Target, a peptidase from a viral metagenome: MAKTTQQDFREFQKEFTKYVELFGLKGYSLFFGREEIDGGYAEIRVNVRDRVVTVVLNTEKHEKHFQTMRDCAKHEALHLLIARLEDLAKRRYVTPGDISEECEGIVEILEKSIP

Starting design, a 92-residue minibinder: MKKKKERKEERKERKEVLKEFFKELVKILKRLMEKLGKKDVAEEIEKKFDKAFNRYLDADDDDDDDDDIDEVFEVLIEILEEIVEIFLDKHQ

Modelled complex:
Amino acid sequence: MAKTTQQDFREFQKEFTKYVELFGLKGYSLFFGREEIDGGYAEIRVNVRDRVVTVVLNTEKHEKHFQTMRDCAKHEALHLLIARLEDLAKRRYVTPGDISEECEGIVEILEKSIP
Amino acid sequence: MKKKKERKEERKERKEVLKEFFKELVKILKRLMEKLGKKDVAEEIEKKFDKAFNRYLDADDDDDDDDDIDEVFEVLIEILEEIVEIFLDKHQ
Repeated sequence: MAKTTQQDFREFQKEFTKYVELFGLKGYSLFFGREEIDGGYAEIRVNVRDRVVTVVLNTEKHEKHFQTMRDCAKHEALHLLIARLEDLAKRRYVTPGDISEECEGIVEILEKSIP
Repeated sequence: MKKKKERKEERKERKEVLKEFFKELVKILKRLMEKLGKKDVAEEIEKKFDKAFNRYLDADDDDDDDDDIDEVFEVLIEILEEIVEIFLDKHQ
């Protein structure tokens, strides 16, 4: 079975960091791992309150989709971008103001990227 | 009985809040994609989002609707991936 390599892991870390910088997601403590995980090419674990992120590249390659390290890193970085919105959606109580504020923040980041 | 009914009402209220704001977010993202000349892609992604979100809205009141909202967020990620890729291509 195909496995990711150490070179894949270095590329993944480089690409993930690039997207974090692109989105201006400063203030997170980033930790990278490479281990066997169930499903997918990668996984992100976000503690929004403590601003700690662990990003894991799977040692195993899945054949379900073509995936580059750039694509995997982009996918996980976008989960970080919307992590607070995902957290809000799963809370027992959420206000329209909380969601609106978070959505406006995400749009602001994207609009800065479009001339 | 009272607690179960209160939880069901809270879930329904949460879904209505999320519905309203996800619709607005997708509208904004669709407008951005249209500015980038990707109207056909924007329409297809909107259909995919609506399908995933309607499944979430129709889900039972058990704990499995967290899995359905995860599907909604994966579609949102797909939209964002397309926008970021288009933007990076124009600036490379």

The site was a mostly helical surface of the target, where hydrophobic residues such as L78, I82, L85, I99 and L110 lay among polar ones, including K74, H75, H79 and K90. The binder's first helix met the R91–T95 loop and the helix after it, while its third helix reached from target K90 to K74 and P115. All structures and binding outcomes here came from computation, and none was measured.

The first variant was E10→H/F21→I. It left predicted binding about the same. In the binder's first helix, E10 had hydrogen-bonded to target Y93, whereas H10 leaned on R92. Binder F21 had covered target P96, I99 and S100, and the smaller I21 met L85, A89 and I99 instead. The contacts seemed to have been traded evenly, and the starting sequence remained the working design.

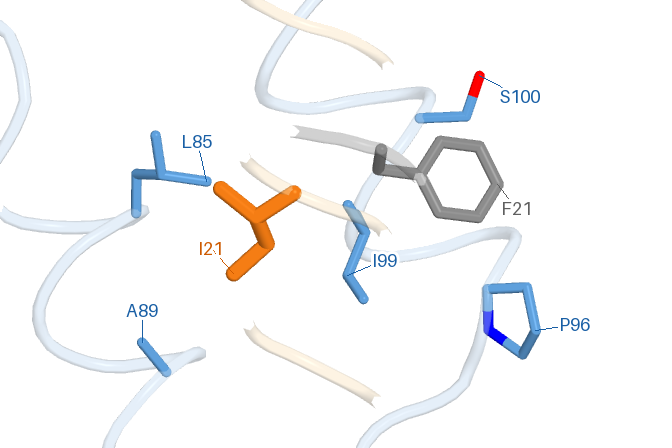
F21→I beside target L85, A89, P96, I99 and S100, with the old side chain gray, the new one orange and target residues blue. Dashes in these pictures mark polar contacts in a single prediction; a bond that most other predictions lack is treated as absent in the text.

The bottom line on E81→K was poorer predicted binding. E81, in the binder's third helix, had rested against target K74 and L78 and hydrogen-bonded to H75. The lysine could not be placed reliably. Repulsion from target K74 was a plausible cause, though the uncertain structure could not confirm it. E81 stayed.

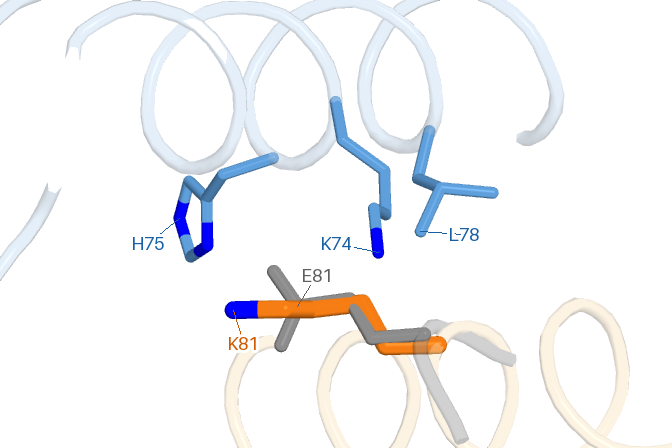
E81→K with target K74, H75 and L78.

With L29→Q made, recognition of the target was predicted to improve. L29, in the first helix, had only grazed target L110, and the polar Q29 made no lasting contact, so local contacts did not explain the gain. The helix may have settled differently, since binder E13 and R14 gained target P96, and R14 bonded to the V94 backbone, while some hydrophobic contacts lapsed. This became the working design.

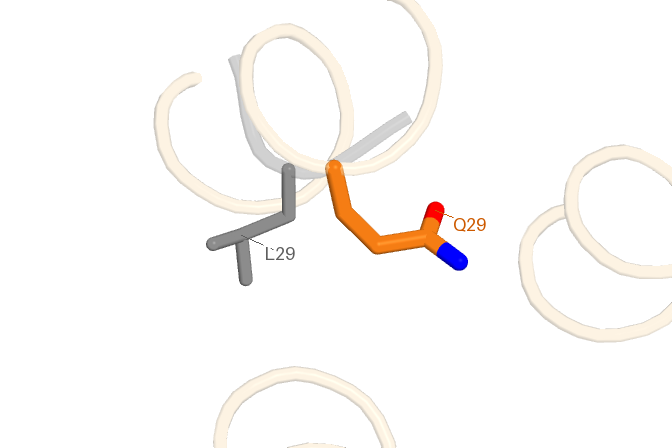
L29→Q, with the old binder laid onto the new pose and no target residue near enough to draw.

When R14→Q was modeled, the complex was essentially unaffected. Binder R14 had stretched along target V94, T95, P96 and I99. Glutamine kept the hydrogen bond to the V94 backbone and still touched P96 and I99, suggesting that a neutral donor could stand in for the charged one. The swap was not kept.

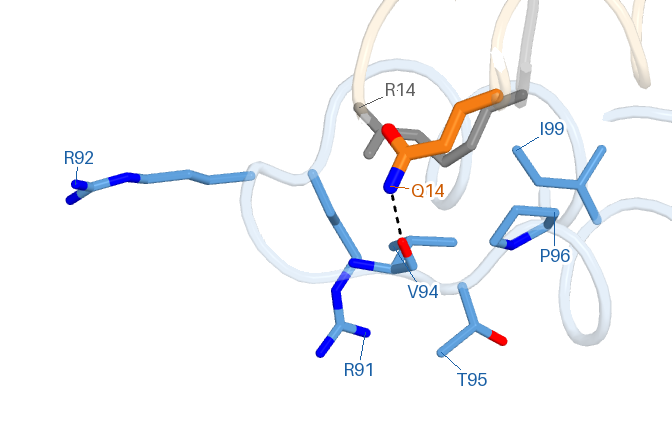
R14→Q near target V94, T95, P96 and I99.

The binder bearing R14→D/D89→E was predicted to underperform the working design. The short D14, whose side chain could not donate a hydrogen bond, lost the target V94 backbone and touched only I99. Near the end of the third helix, E89 gave up D89's hydrogen bond to target Y19 and salt bridge with K74. Either loss could have been responsible, and both swaps were dropped.

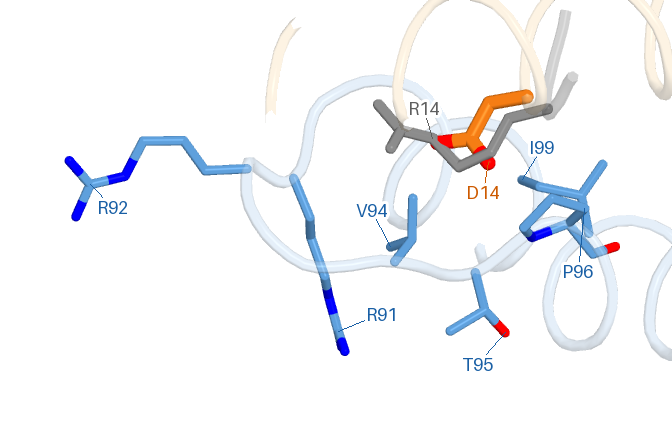
R14→D near target V94, T95, P96 and I99.

Had E10→A/E74→R/L80→V been adopted, the target would have been held far more weakly, by prediction. Binder A10 no longer reached target T95 and P96, and R74 lost the hydrogen bond that glutamate had made to target H79. The shorter V80 kept target L110 but let go of L78. With polar and hydrophobic contacts lost together, no single swap could be blamed.

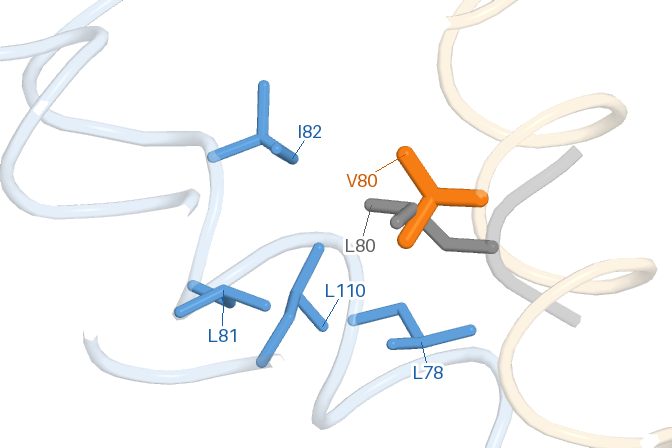
L80→V among target L78, L81, I82 and L110.

Next came E9→L/A52→L/N54→E. It made no real difference to predicted binding. Binder position 9 lay in the first helix and positions 52 and 54 in the second, and none engaged the target consistently before or after. That probably explained why the altered charge and bulk mattered so little. The working design stood.

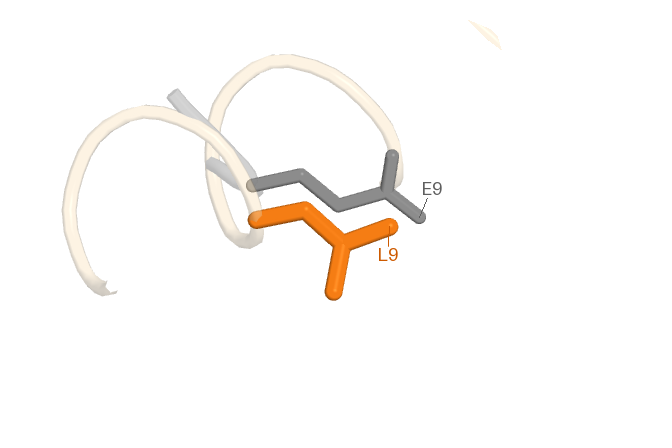
E9→L, with no target residue close enough to draw.

For L32→R/E85→Q, the bottom line was improved predicted binding. In the first helix, R32 just brushed target I114 and P115, where leucine had made no regular contact. In the third, Q85 replaced a salt bridge to target K74 with a hydrogen bond. These modest changes did not clearly account for the gain, and neither was tested alone. Both entered the working design.

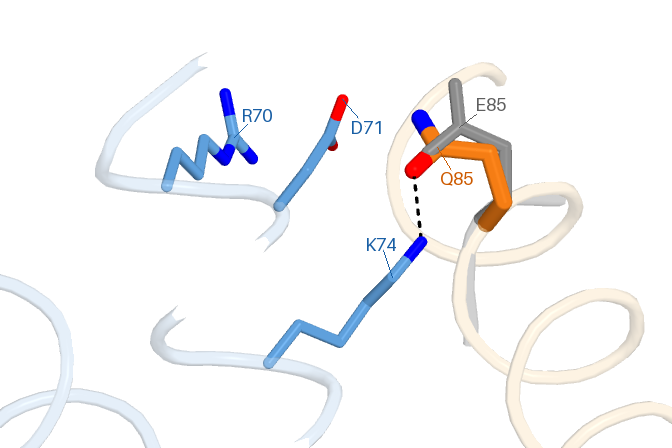
E85→Q with target R70, D71 and K74.

Were R14→I/L18→I made, recognition of the target was expected to continue largely unaltered. Binder I14 lost arginine's hydrogen bonds to the target backbone at R92 and V94 but still lay against V94, T95, P96 and I99. Binder I18 kept target I99 and lost L85. Covering this patch seemed to matter more than bonding to it. Neither swap was retained.

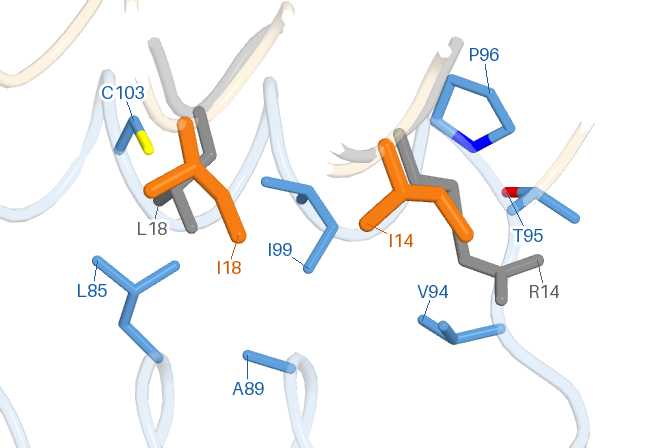
R14→I/L18→I with target L85, V94, T95, P96 and I99.

When D70→E/Q85→F was modeled, the complex was destabilized. Like the aspartate before it, binder E70 paired with target K90 while sitting near the like-charged E86. Binder F85 could not keep glutamine's hydrogen bond to target K74 and scarcely reached that lysine. The lost polar contact was the more visible explanation, although the longer acid could also have cost something. The pair was set aside.

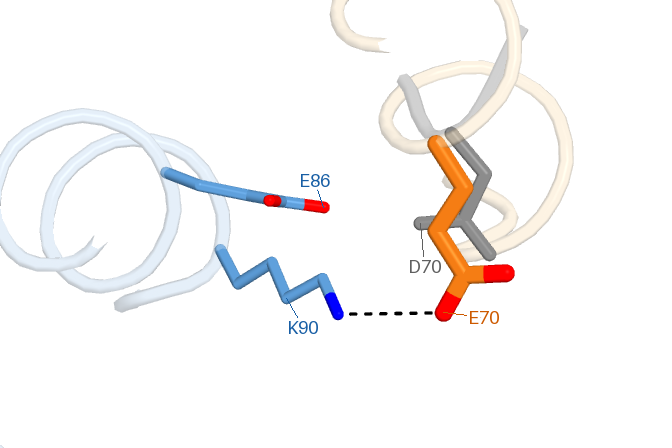
D70→E with target E86 and K90.

The binder carrying R14→I/F73→N/Q85→D fell short of the working design in the prediction. F73, in the third helix, had spread across target I82, L85, E86 and A89, and the small, polar N73 retained only E86. Binder D85 formed a salt bridge with target K74, and I14 behaved as it had when tolerated earlier. Loss of the aromatic ring was thus the likeliest cause. None of these went forward.

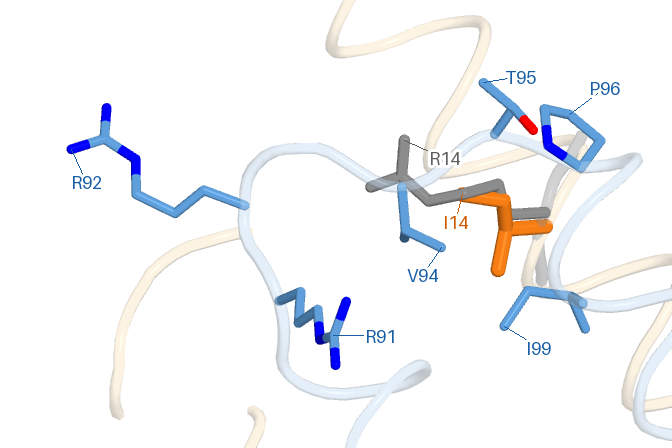
R14→I near target R92, V94, T95, P96 and I99.

Adopting F73→Y/L80→A would have left the target far more weakly held, according to the model. Binder Y73 gained a hydrogen bond to the target L85 backbone but lost A89, and binder I69 came away from A89 and K90. A80 still touched target L78, with much less side chain to bury. An awkwardly placed hydroxyl, a gap left by leucine, or both could have explained the drop.

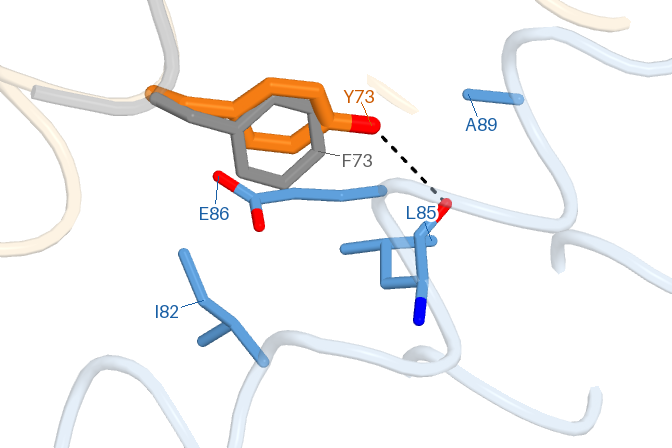
F73→Y against target I82, L85, E86 and A89.

The next variant was V84→F. It left predicted binding about where it was. Binder V84, in the third helix, had touched only target F23, while the ring also reached L78, L110, S113 and I114. However, binder E74 lost its hydrogen bond to target H79, and binder I77 and E81 lost packing against H75 and K74, respectively. Gains and losses may have canceled, and the swap was not taken up here.

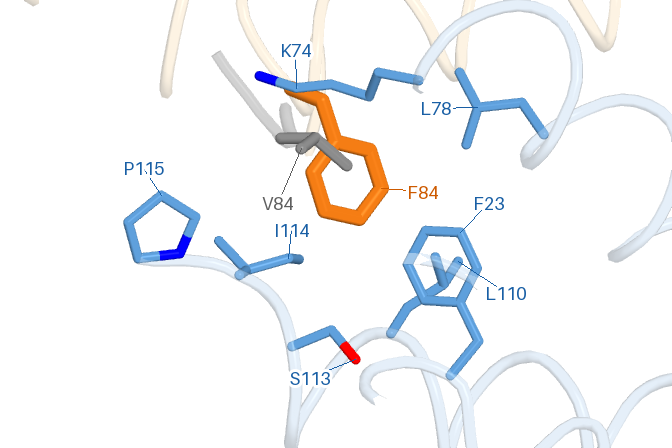
V84→F among target F23, L78, L110, S113 and I114.

The upshot of E16→A was that predicted binding was unaffected. Although position 16 belonged to the binder's first helix, neither glutamate nor alanine held any persistent contact with the target, so trimming the side chain apparently removed nothing the interface used. The working design kept E16.

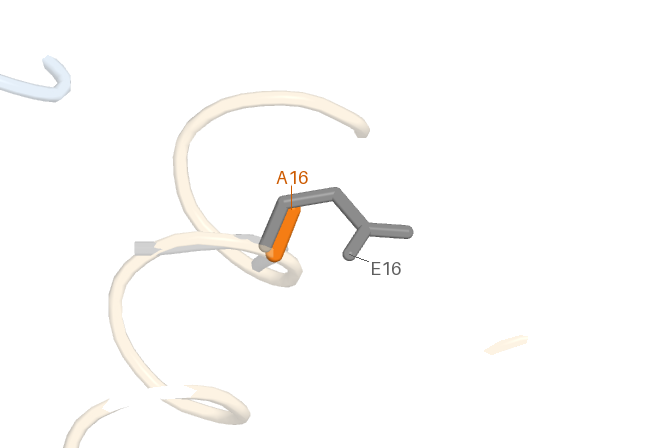
E16→A, with no target residue within drawing range.

Had D66→W/E81→I been made, recognition of the target was expected to deteriorate. Binder W66 lay against target K90, as aspartate had. Binder I81 kept target L78 but lost both K74 and the hydrogen bond to H75. Together with the earlier lysine swap, this suggested that the spot suited an acidic hydrogen-bond acceptor, though tryptophan's share was unknown. Both swaps were discarded.

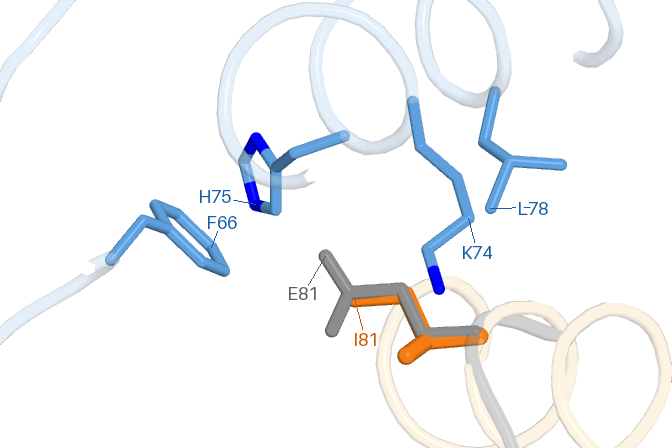
E81→I with target F66, K74, H75 and L78.

When D63→E was modeled, the complex was about as stable as before. This residue sat in the binder loop ahead of the third helix, and neither acid settled against the target. A slightly longer side chain of the same charge presumably offered nothing new, and D63 remained.

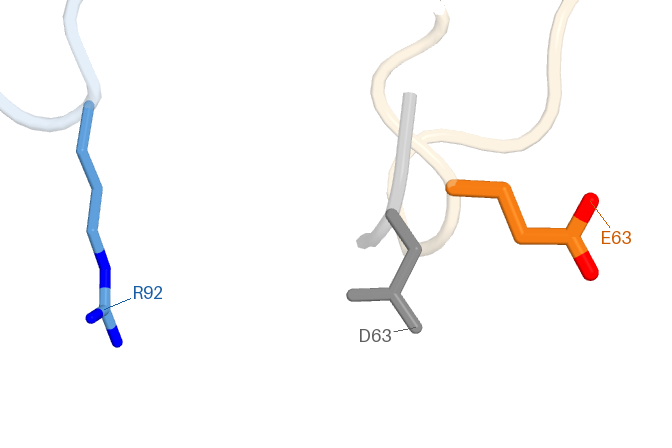
D63→E with target R92.

The binder bearing D70→M/F87→L was predicted to underperform the working design by a wide margin. The uncharged M70 forfeited the salt bridge to target K90. At the other end of the third helix, F87 had rested on target I114 and P115, whereas L87 met only S113. Loosening both ends of the helix at once plausibly explained the size of the loss, and the variant was abandoned.

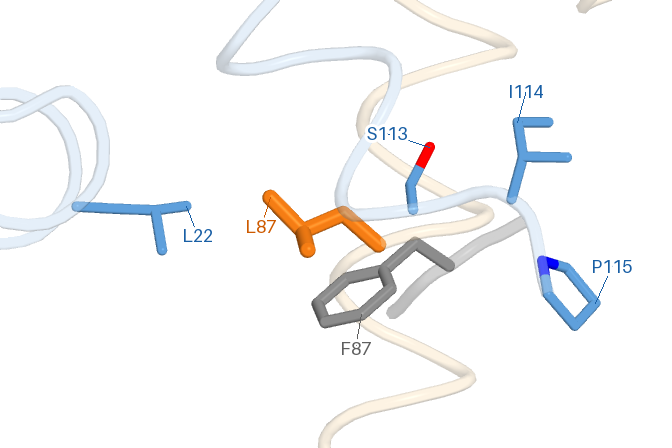
F87→L near target L22, S113, I114 and P115.

With R7→D/I28→R/V84→F adopted, the target was predicted to be held more tightly. Binder position 7 had no stable contact either way. Where I28 had been disengaged, R28 lay along target V107 and formed a salt bridge with E111, which binder R32 now joined. F84 again spanned target F23, L78, L110, S113 and I114. Since V84→F alone had been neutral, the new charge pairing seemed the likeliest contributor, although it was not isolated. All three swaps entered the working design.

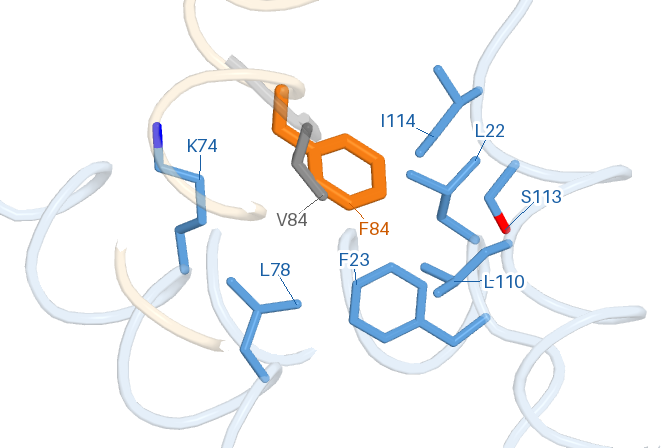
V84→F surrounded by target L22, F23, L78, L110, S113 and I114.

Then came R14→I/R32→K/L80→I. It hurt predicted binding severely. Binder I14 again lost its hydrogen bonds to the target loop. K32 kept the salt bridge to target E111 but exchanged packing against I114 for a backbone hydrogen bond, and I80 still met target L78 and L110. The contacts did not explain so large a fall. A poor fit of the β-branched isoleucine at position 80 was one possibility, and the working design was left unchanged.

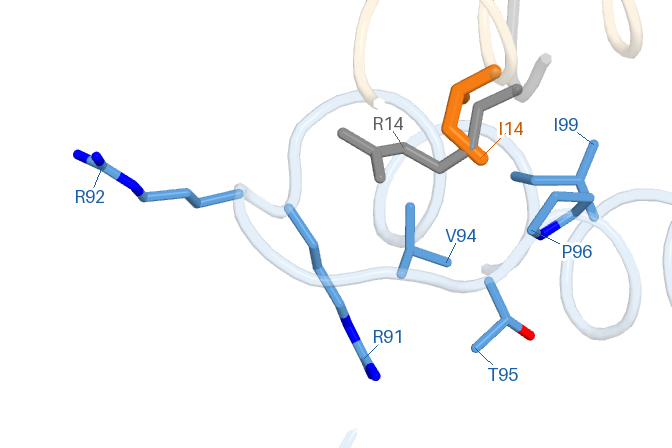
R14→I alongside target R92, V94, T95, P96 and I99.

The best design overall carried R7→D/I28→R/L29→Q/L32→R/V84→F/E85→Q and was predicted to bind far better than the start, with a confidently modeled interface. Its sequence was: MKKKKEDKEERKERKEVLKEFFKELVKRQKRRMEKLGKKDVAEEIEKKFDKAFNRYLDADDDDDDDDDIDEVFEVLIEILEEIFQIFLDKHQ

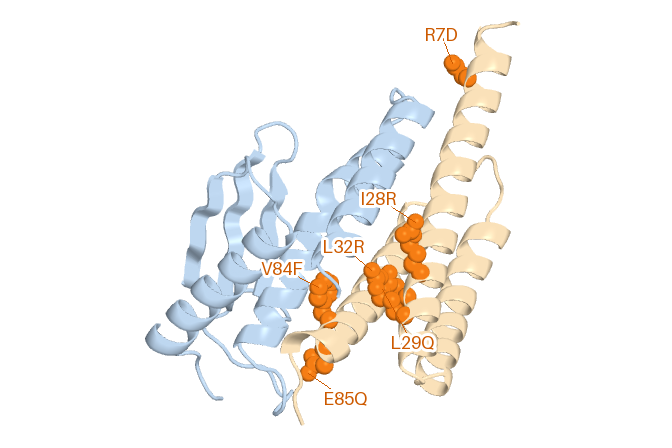
The whole final complex, with the target pale blue, the binder pale orange and side chains that differ from the start as orange spheres.

The predictions favored a binder whose third helix laid a hydrophobic stripe along the target: F73 on target I82, L85 and A89, I77 and L80 around L78, and F87 on I114 and P115. Position 84 accepted valine or phenylalanine. Every variant that replaced L80 did far worse, and those that replaced F73 or F87 also lost ground, although all carried other swaps. Polar partners flanked the stripe, with binder D70 meeting target K90, E74 meeting H79, E81 meeting H75, and Q85 and D89 meeting K74.

On the first helix, the favored arrangement had arginines at 28 and 32 facing target E111, glutamine at 29, and hydrophobic residues at 17, 18 and 21. Position 14 appeared to need enough bulk to cover target P96 and I99, which arginine, glutamine and isoleucine all supplied. The predictions argued most directly against lysine at binder position 81. On the evidence of combined swaps, they also discouraged aspartate at 14, reshaping L80 or the rings at 73 and 87, reversing the charge at 74, and putting hydrophobic side chains at 70, 81 or 85.